Nanobody changes against the DUF4625 domain-containing protein of Mariniphaga sediminis

The starting design is a 125-residue nanobody that sits with its CDR2 and CDR3 loops against the strands of its target, a DUF4625 domain-containing protein from Mariniphaga sediminis. Every structure and binding outcome here is computed, not measured.

Target sequence: MKTKLFLLALTLTTALFFTSCNDEDEIPRPEITGFELGIDNNKTGHIGHDVHVDAKITAPGKIEKVRVVIHPEGEHESKSATFLSEEEEWKVDSIYTEFSGLKNATFHKHIDIPDYAKEGDYHFHFIVTDMEGNQASLDEELEIMHGDGHSH

Starting nanobody: QVQLVESGGGSVQAGGSLRLSCAASGSTSSIKGRGWFRQAPGKEREGVAALFPELDLTYYANSVKGRFTVSLDNAKNTVYLQMNSLKPEDTALYYCAARPGLSGYLDDPELYEYWGQGTQVTVSA

In silico complex, binder last:
Amino acid sequence: MKTKLFLLALTLTTALFFTSCNDEDEIPRPEITGFELGIDNNKTGHIGHDVHVDAKITAPGKIEKVRVVIHPEGEHESKSATFLSEEEEWKVDSIYTEFSGLKNATFHKHIDIPDYAKEGDYHFHFIVTDMEGNQASLDEELEIMHGDGHSH
Amino acid sequence: QVQLVESGGGSVQAGGSLRLSCAASGSTSSIKGRGWFRQAPGKEREGVAALFPELDLTYYANSVKGRFTVSLDNAKNTVYLQMNSLKPEDTALYYCAARPGLSGYLDDPELYEYWGQGTQVTVSA
């Protein structure tokens, strides 16, 4: 019999177990809990300021790395924006190895939003890889706006 | 609203190769991930390989790493599974699947919304 854990923070599921070729004593997969993006988890950021990212990571197989990806919405299909724009796009693809070897970590980072970033909708991805090769990810939408009314 | 059709299953000797294909049709623009699952008799369905183009990210089960390769042909809207160095324990019904999001485990069948009919792969000793 094989036990698989899955990310319950999203689904609170009654998930059952899957069998794999390498049964028995399988190391549980990483979990991402307590996730926050932006103040009070508001999923927003302001140009010229930063956005915070908070998460608790539990990885019995020991954390190898955490990858944070931010890119404009539509980039994966790139039909409308790419053909008409030469403007520099703000993108993030950062790999954090400072938690390597830990089974539990609190991820707390502020990501600067440069003055050249365009306002609009972005995809945000948070990916945890453990040393067993297991991966868990979380994706969100992030709205980037000018900070005049909300920056104080 | 998304349909998936597998092909390319069959019988081979151990050490042989097969290539599975999964053609997608319908409203595929919402699909964030595509993967292959397998189910052997008396066993639960397990994730084999998956591809997430937005992140240039692939997933492989440990039992198939180095032997299997997943790929996507966007023009044909078709995902492939190249299976090399096949073993008798690879014998299973192989399913193509597609999912709308990336959150959670990459190989969790509960997160895959669309499924093909399955294609049988049989590997003789």

Numbering runs sequentially along each chain, not by an antibody scheme. CDR2 lies over target Arg67, Val69, His71, His125 and Ile127. CDR3 hydrogen-bonds along the target strand at Ser137 and Asp139 and reaches a loop at Arg29 and Pro30. Each mutant is made from and compared with the parent sequence, meaning the best design up to that point.

1. Binder leucine 102 changes to asparagine. Leu102 rests against target His125 and Asp139, and its backbone hydrogen-bonds to Ser137. According to the prediction, this mutant binds worse than the parent sequence. It has no reliable placement on the target, perhaps because a small polar amide covers the histidine ring poorly.

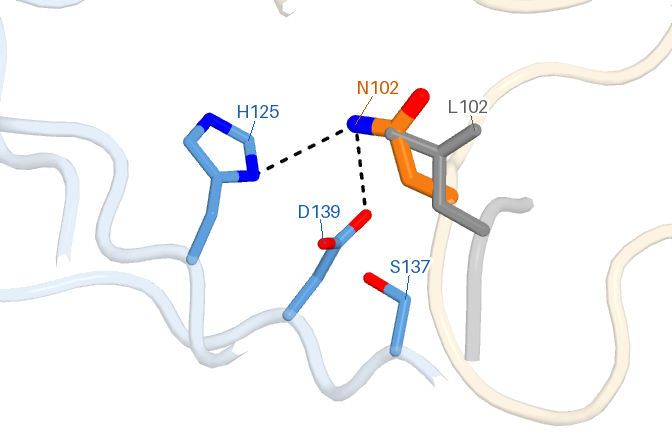
Leucine 102 to asparagine, with the old side chain gray, the new one orange, and target His125, Ser137 and Asp139 blue. Each close-up shows one of several predicted models, with close polar atoms joined by dashes; some don't hold up in repeat predictions, and the text doesn't count them.

2. Binder leucine 55 changes to threonine. Leu55 touches target Val69, His125 and Ile127, with a backbone hydrogen bond to Arg67. Carrying threonine, the binder forms a predicted interaction that roughly matches that of the parent sequence. Thr55 keeps those contacts, and binder Leu57 now meets target Ile127, possibly offsetting the smaller side chain.

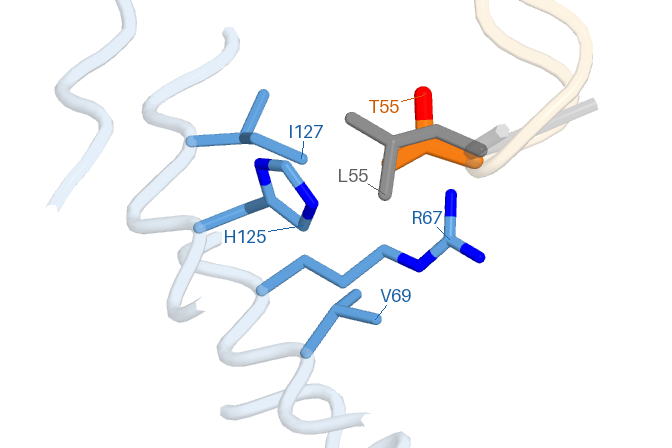
Leucine 55 to threonine, with target Arg67, Val69, His125 and Ile127.

3. Binder glutamate 54 changes to threonine. Glu54 lies against target His71 and hydrogen-bonds to it and to His125. This change leaves predicted affinity about as it is. Thr54 only grazes target Glu75, which suggests that the glutamate's hydrogen bonds bring little net benefit.

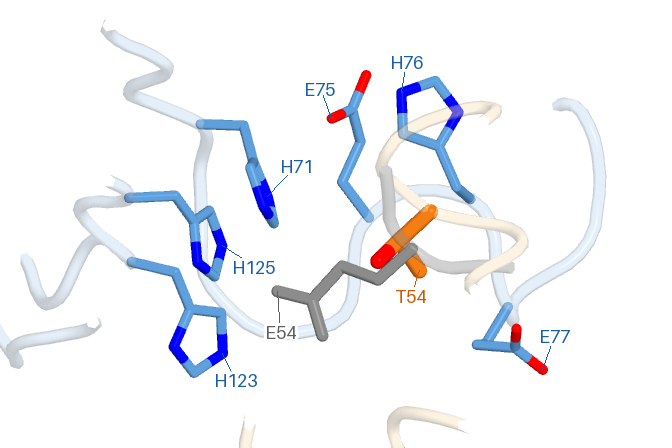
Glutamate 54 to threonine, with target His71, Glu75 and His125.

4. Binder leucine 57, which just brushes target Gln135, changes to histidine. Carrying histidine, the binder is expected to attach less firmly. Its position becomes uncertain, a result that leucine's faint contact does not explain.

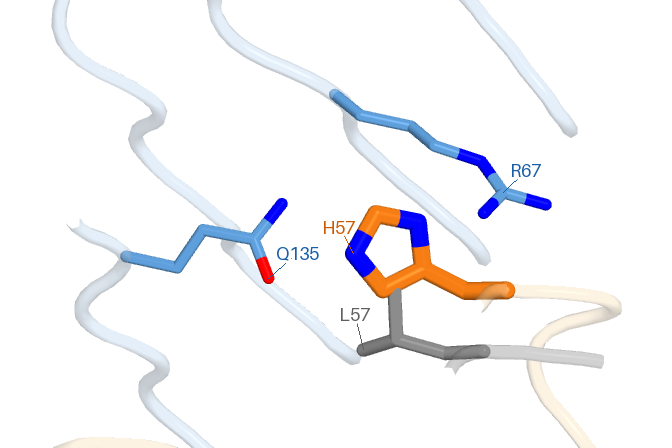
Leucine 57 to histidine, with target Arg67 and Gln135.

5. Binder lysine 32, a CDR1 residue in marginal contact with target His123, changes to serine. The change boosts predicted affinity, and this mutant becomes the parent sequence. Ser32 makes no lasting contact, but the nanobody shifts: its Leu102 now lies against target Ile127 and Ser137, and its Gly104 backbone gains a hydrogen bond to Ser137. Removing the long, charged side chain may let CDR3 settle more closely.

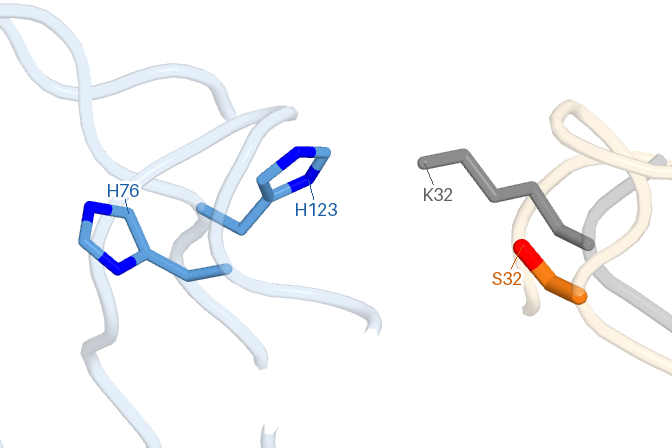
Lysine 32 to serine, with target His76 and His123.

6. Binder serine 103, which hydrogen-bonds to the backbone of target Asp139, changes to valine. According to the prediction, this mutant binds far worse than the parent sequence. No dependable bound structure emerges. A branched, nonpolar side chain may fit badly beside this polar stretch of strand.

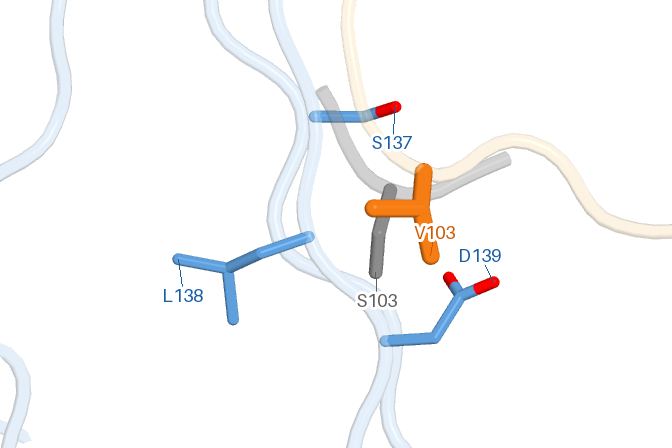
Serine 103 to valine, with target Ser137, Leu138 and Asp139.

7. Binder serine 29, which has no stable contact with the target, changes to threonine. With threonine, the modelled interaction is about as strong as that of the parent sequence. Thr29 also stays unengaged, so the added methyl group probably has nothing to act on.

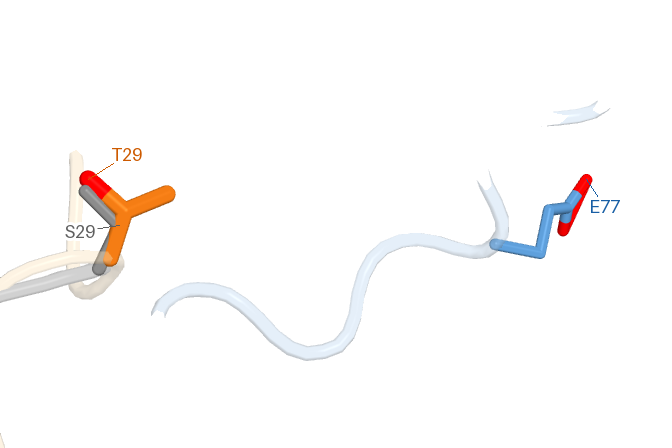
Serine 29 to threonine, with target Glu77.

8. Binder glutamate 54, now simply resting on target His71, changes to tyrosine. This change improves computed affinity and is carried forward. Tyr54 lies against target His71, Glu75 and His76 and hydrogen-bonds to Glu75, while the nanobody shifts and its Leu106 eases away from target Gln135. An aromatic ring plausibly suits the histidines, and a hydroxyl is a better partner for Glu75 than another acid.

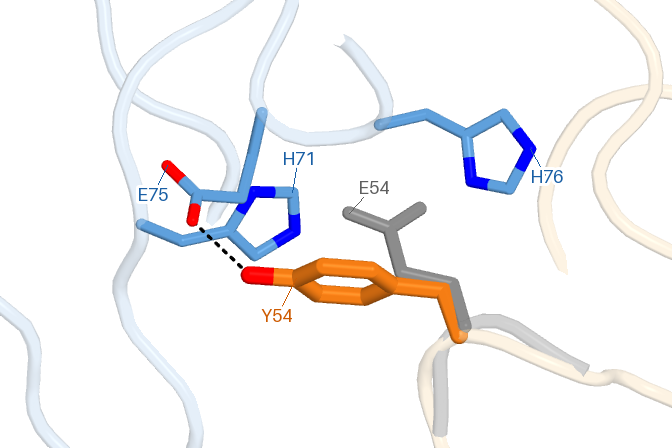
Glutamate 54 to tyrosine, with the old binder superimposed on the new pose beside target His71, Glu75 and His76.

9. Binder serine 103 changes to glycine. Ser103 hydrogen-bonds to target Asp139 through both its backbone and its hydroxyl. Carrying glycine, the binder is expected to attach about as firmly, so serine stays. The backbone bond survives, suggesting that the hydroxyl is dispensable.

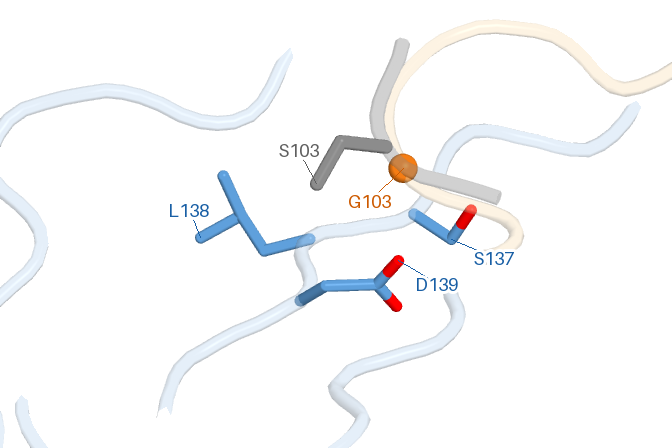
Serine 103 to glycine, with target Ser137, Leu138 and Asp139.

10. Binder leucine 102 changes to tyrosine. Leu102 touches target His125, Ile127, Ser137 and Asp139, with backbone hydrogen bonds to the last two. The change greatly boosts predicted affinity and joins the parent sequence. Tyr102 keeps both bonds, but its close packing narrows to His125 and Asp139. Binder Tyr54 gains a hydrogen bond to target His71, and binder Gly104 loses one to Ser137. The broad ring may cover His125 better, though the contacts alone do not explain so large a gain.

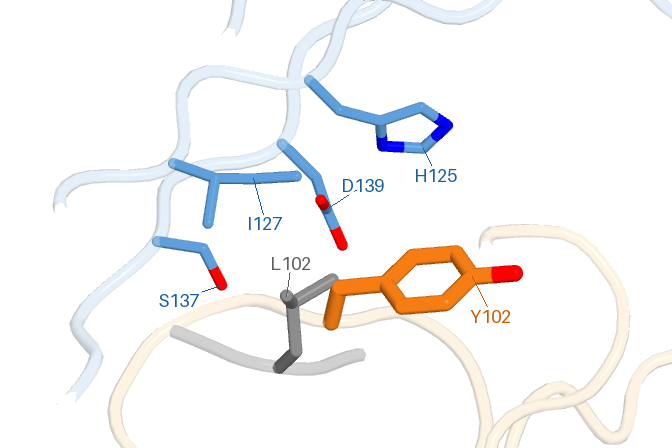
Leucine 102 to tyrosine, with target His125, Ile127, Ser137 and Asp139.

11. Binder glycine 101, which only skims target Asp139, changes to tyrosine. According to the prediction, this mutant binds far worse than the parent sequence. Tyr101 makes the same faint contact, so the cause is unclear. The loop may need glycine's small size or backbone freedom.

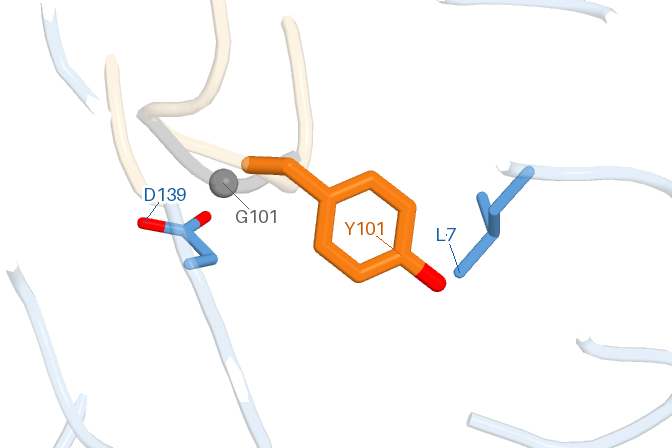
Glycine 101 to tyrosine, with the old binder superimposed on the new pose beside target Leu7 and Asp139.

12. Binder leucine 55 changes to lysine. Leu55 sits against target Val69 and His125, its backbone bonded to Arg67. Carrying lysine, the binder forms a far weaker predicted interaction than the parent sequence does. It cannot be placed with confidence, probably because a positive charge suits neither the nonpolar Val69 nor the positive Arg67.

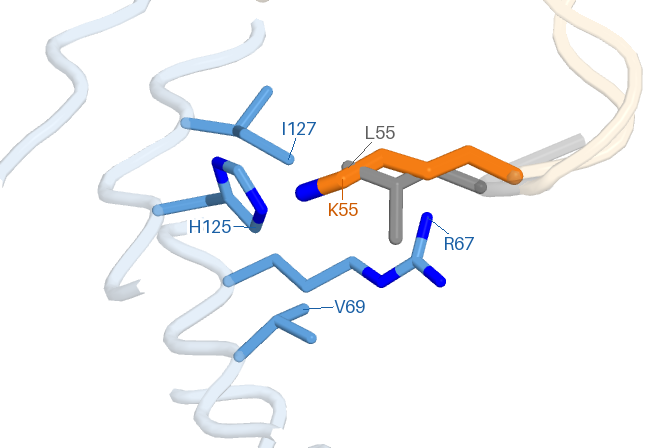
Leucine 55 to lysine, with the mutant superimposed on the earlier pose beside target Arg67, Val69, His125 and Ile127.

13. Binder serine 103, still bonded to target Asp139 by backbone and hydroxyl, changes to glycine, this time next to Tyr102. This change leaves computed affinity essentially as it is. Binder Tyr54 loses its hydrogen bond to target His71, but Gly103 keeps the backbone bond, which again seems sufficient.

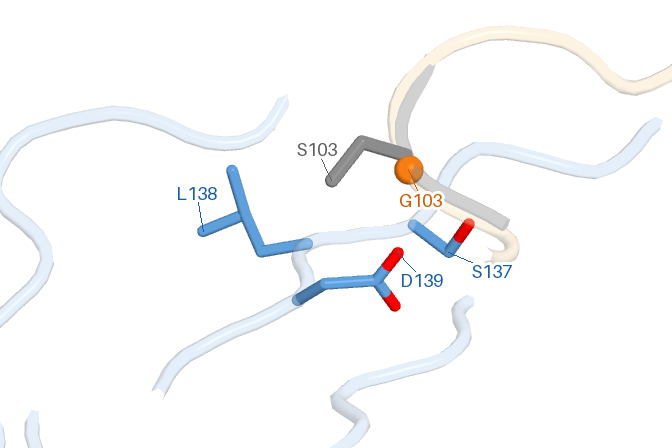
Serine 103 to glycine, with target Ser137, Leu138 and Asp139.

14. Binder aspartate 107, which forms a salt bridge with target Arg29, changes to phenylalanine. Carrying phenylalanine, the binder is expected to attach far less firmly. The modelled complex has no trustworthy arrangement. An uncharged ring cannot form the salt bridge, which likely anchors this end of CDR3.

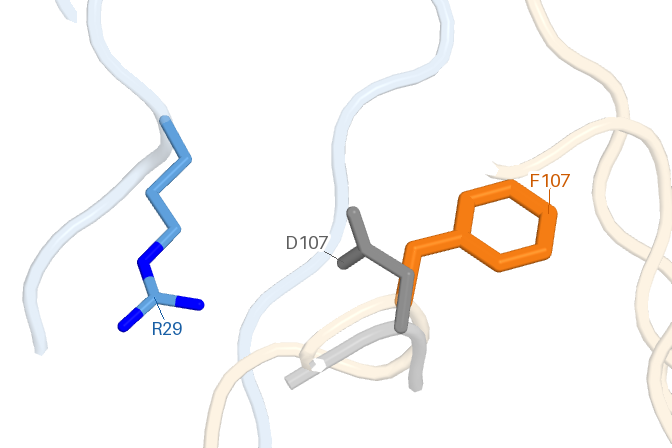
Aspartate 107 to phenylalanine, with target Arg29.

15. Binder serine 103, hydrogen-bonded to target Asp139, changes to aspartate. The change has little effect on predicted affinity. Asp103 keeps the bonds and presses against Asp139, while binder Tyr54 loses its hydrogen bond to target His71. Repulsion between the neighbouring acids may cancel any benefit of the closer contact.

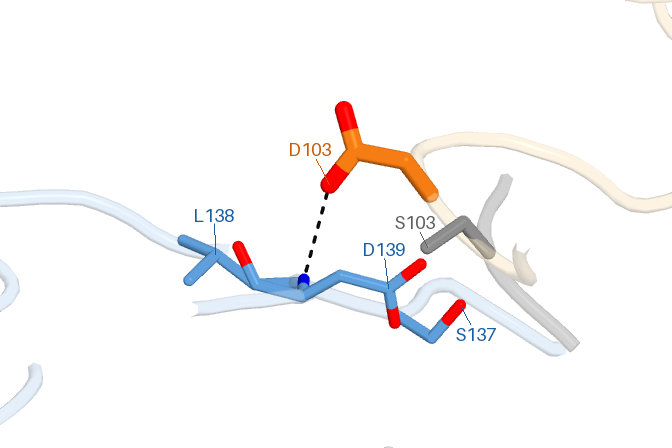
Serine 103 to aspartate, with target Ser137, Leu138 and Asp139.

16. Binder leucine 106, now scarcely in contact with target Gln135, changes to threonine. According to the prediction, this mutant binds far worse than the parent sequence. Yet binder Thr106 and Leu57 both settle against Gln135, and the backbone of binder Thr58 hydrogen-bonds to it. These added contacts do not explain the loss; leucine may instead support the shape of CDR3.

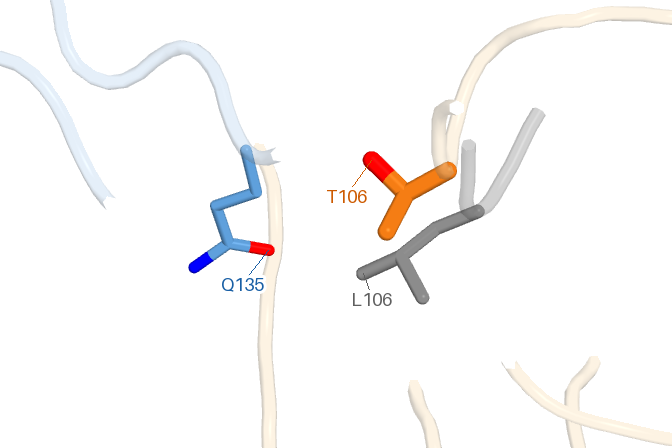
Leucine 106 to threonine, with target Gln135.

17. Binder glycine 104, bonded backbone to backbone with target Ser137, changes to asparagine. With asparagine, the modelled interaction roughly matches that of the parent sequence. The bond persists, while binder Tyr54 meets target Ser78 and loses its hydrogen bond to His71. Position 104 appears to work mainly through its backbone.

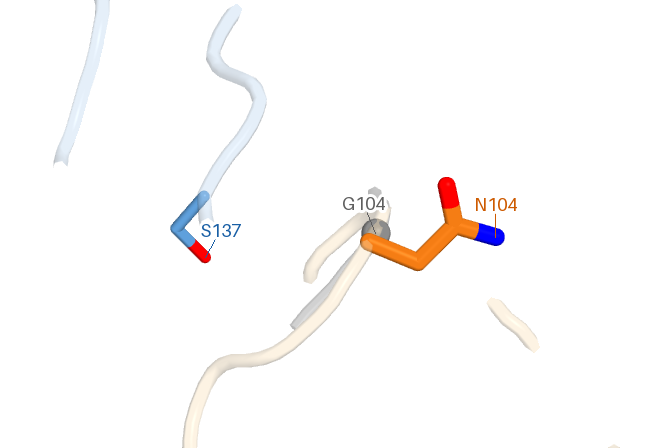
Glycine 104 to asparagine, with target Ser137.

The best design overall carries lysine 32 to serine, glutamate 54 to tyrosine and leucine 102 to tyrosine. It is predicted to bind far better than the starting design, with a confidently modelled interface.

Final nanobody: QVQLVESGGGSVQAGGSLRLSCAASGSTSSISGRGWFRQAPGKEREGVAALFPYLDLTYYANSVKGRFTVSLDNAKNTVYLQMNSLKPEDTALYYCAARPGYSGYLDDPELYEYWGQGTQVTVSA

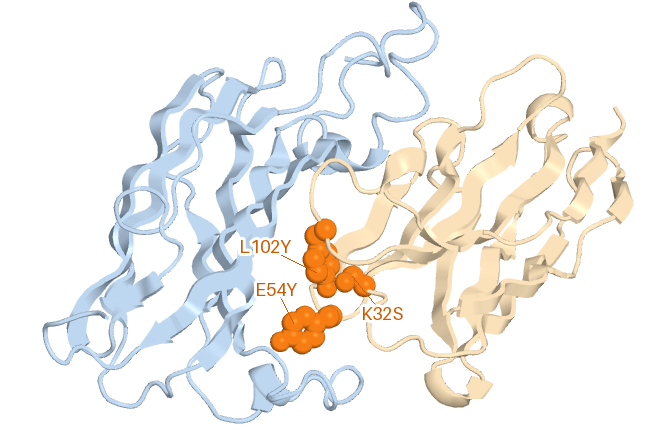
The whole final complex, with the target pale blue, the binder pale orange and the side chains that differ from the start as orange spheres.

Against this target, the predictions favor tyrosines on the histidines: binder Tyr54 on target His71, and binder Tyr102 on target His125. They also favor an uncharged side chain at binder position 55 over target Val69, where leucine and threonine fare alike, and aspartate at 107 to pair with target Arg29. Binder residues 102 to 104 hold target Ser137 and Asp139 largely through backbone hydrogen bonds, with serine, glycine or aspartate accepted at 103 and glycine or asparagine at 104. Binder Tyr105 contacts target Arg29, Pro30, Gln135 and Ala136, though no mutant tests it.

Where the binder makes little direct contact, the predictions favor serine over lysine at 32 and keeping Leu57, Gly101 and Leu106. At the main contacts, they disfavor lysine at 55, asparagine at 102, valine at 103 and phenylalanine at 107.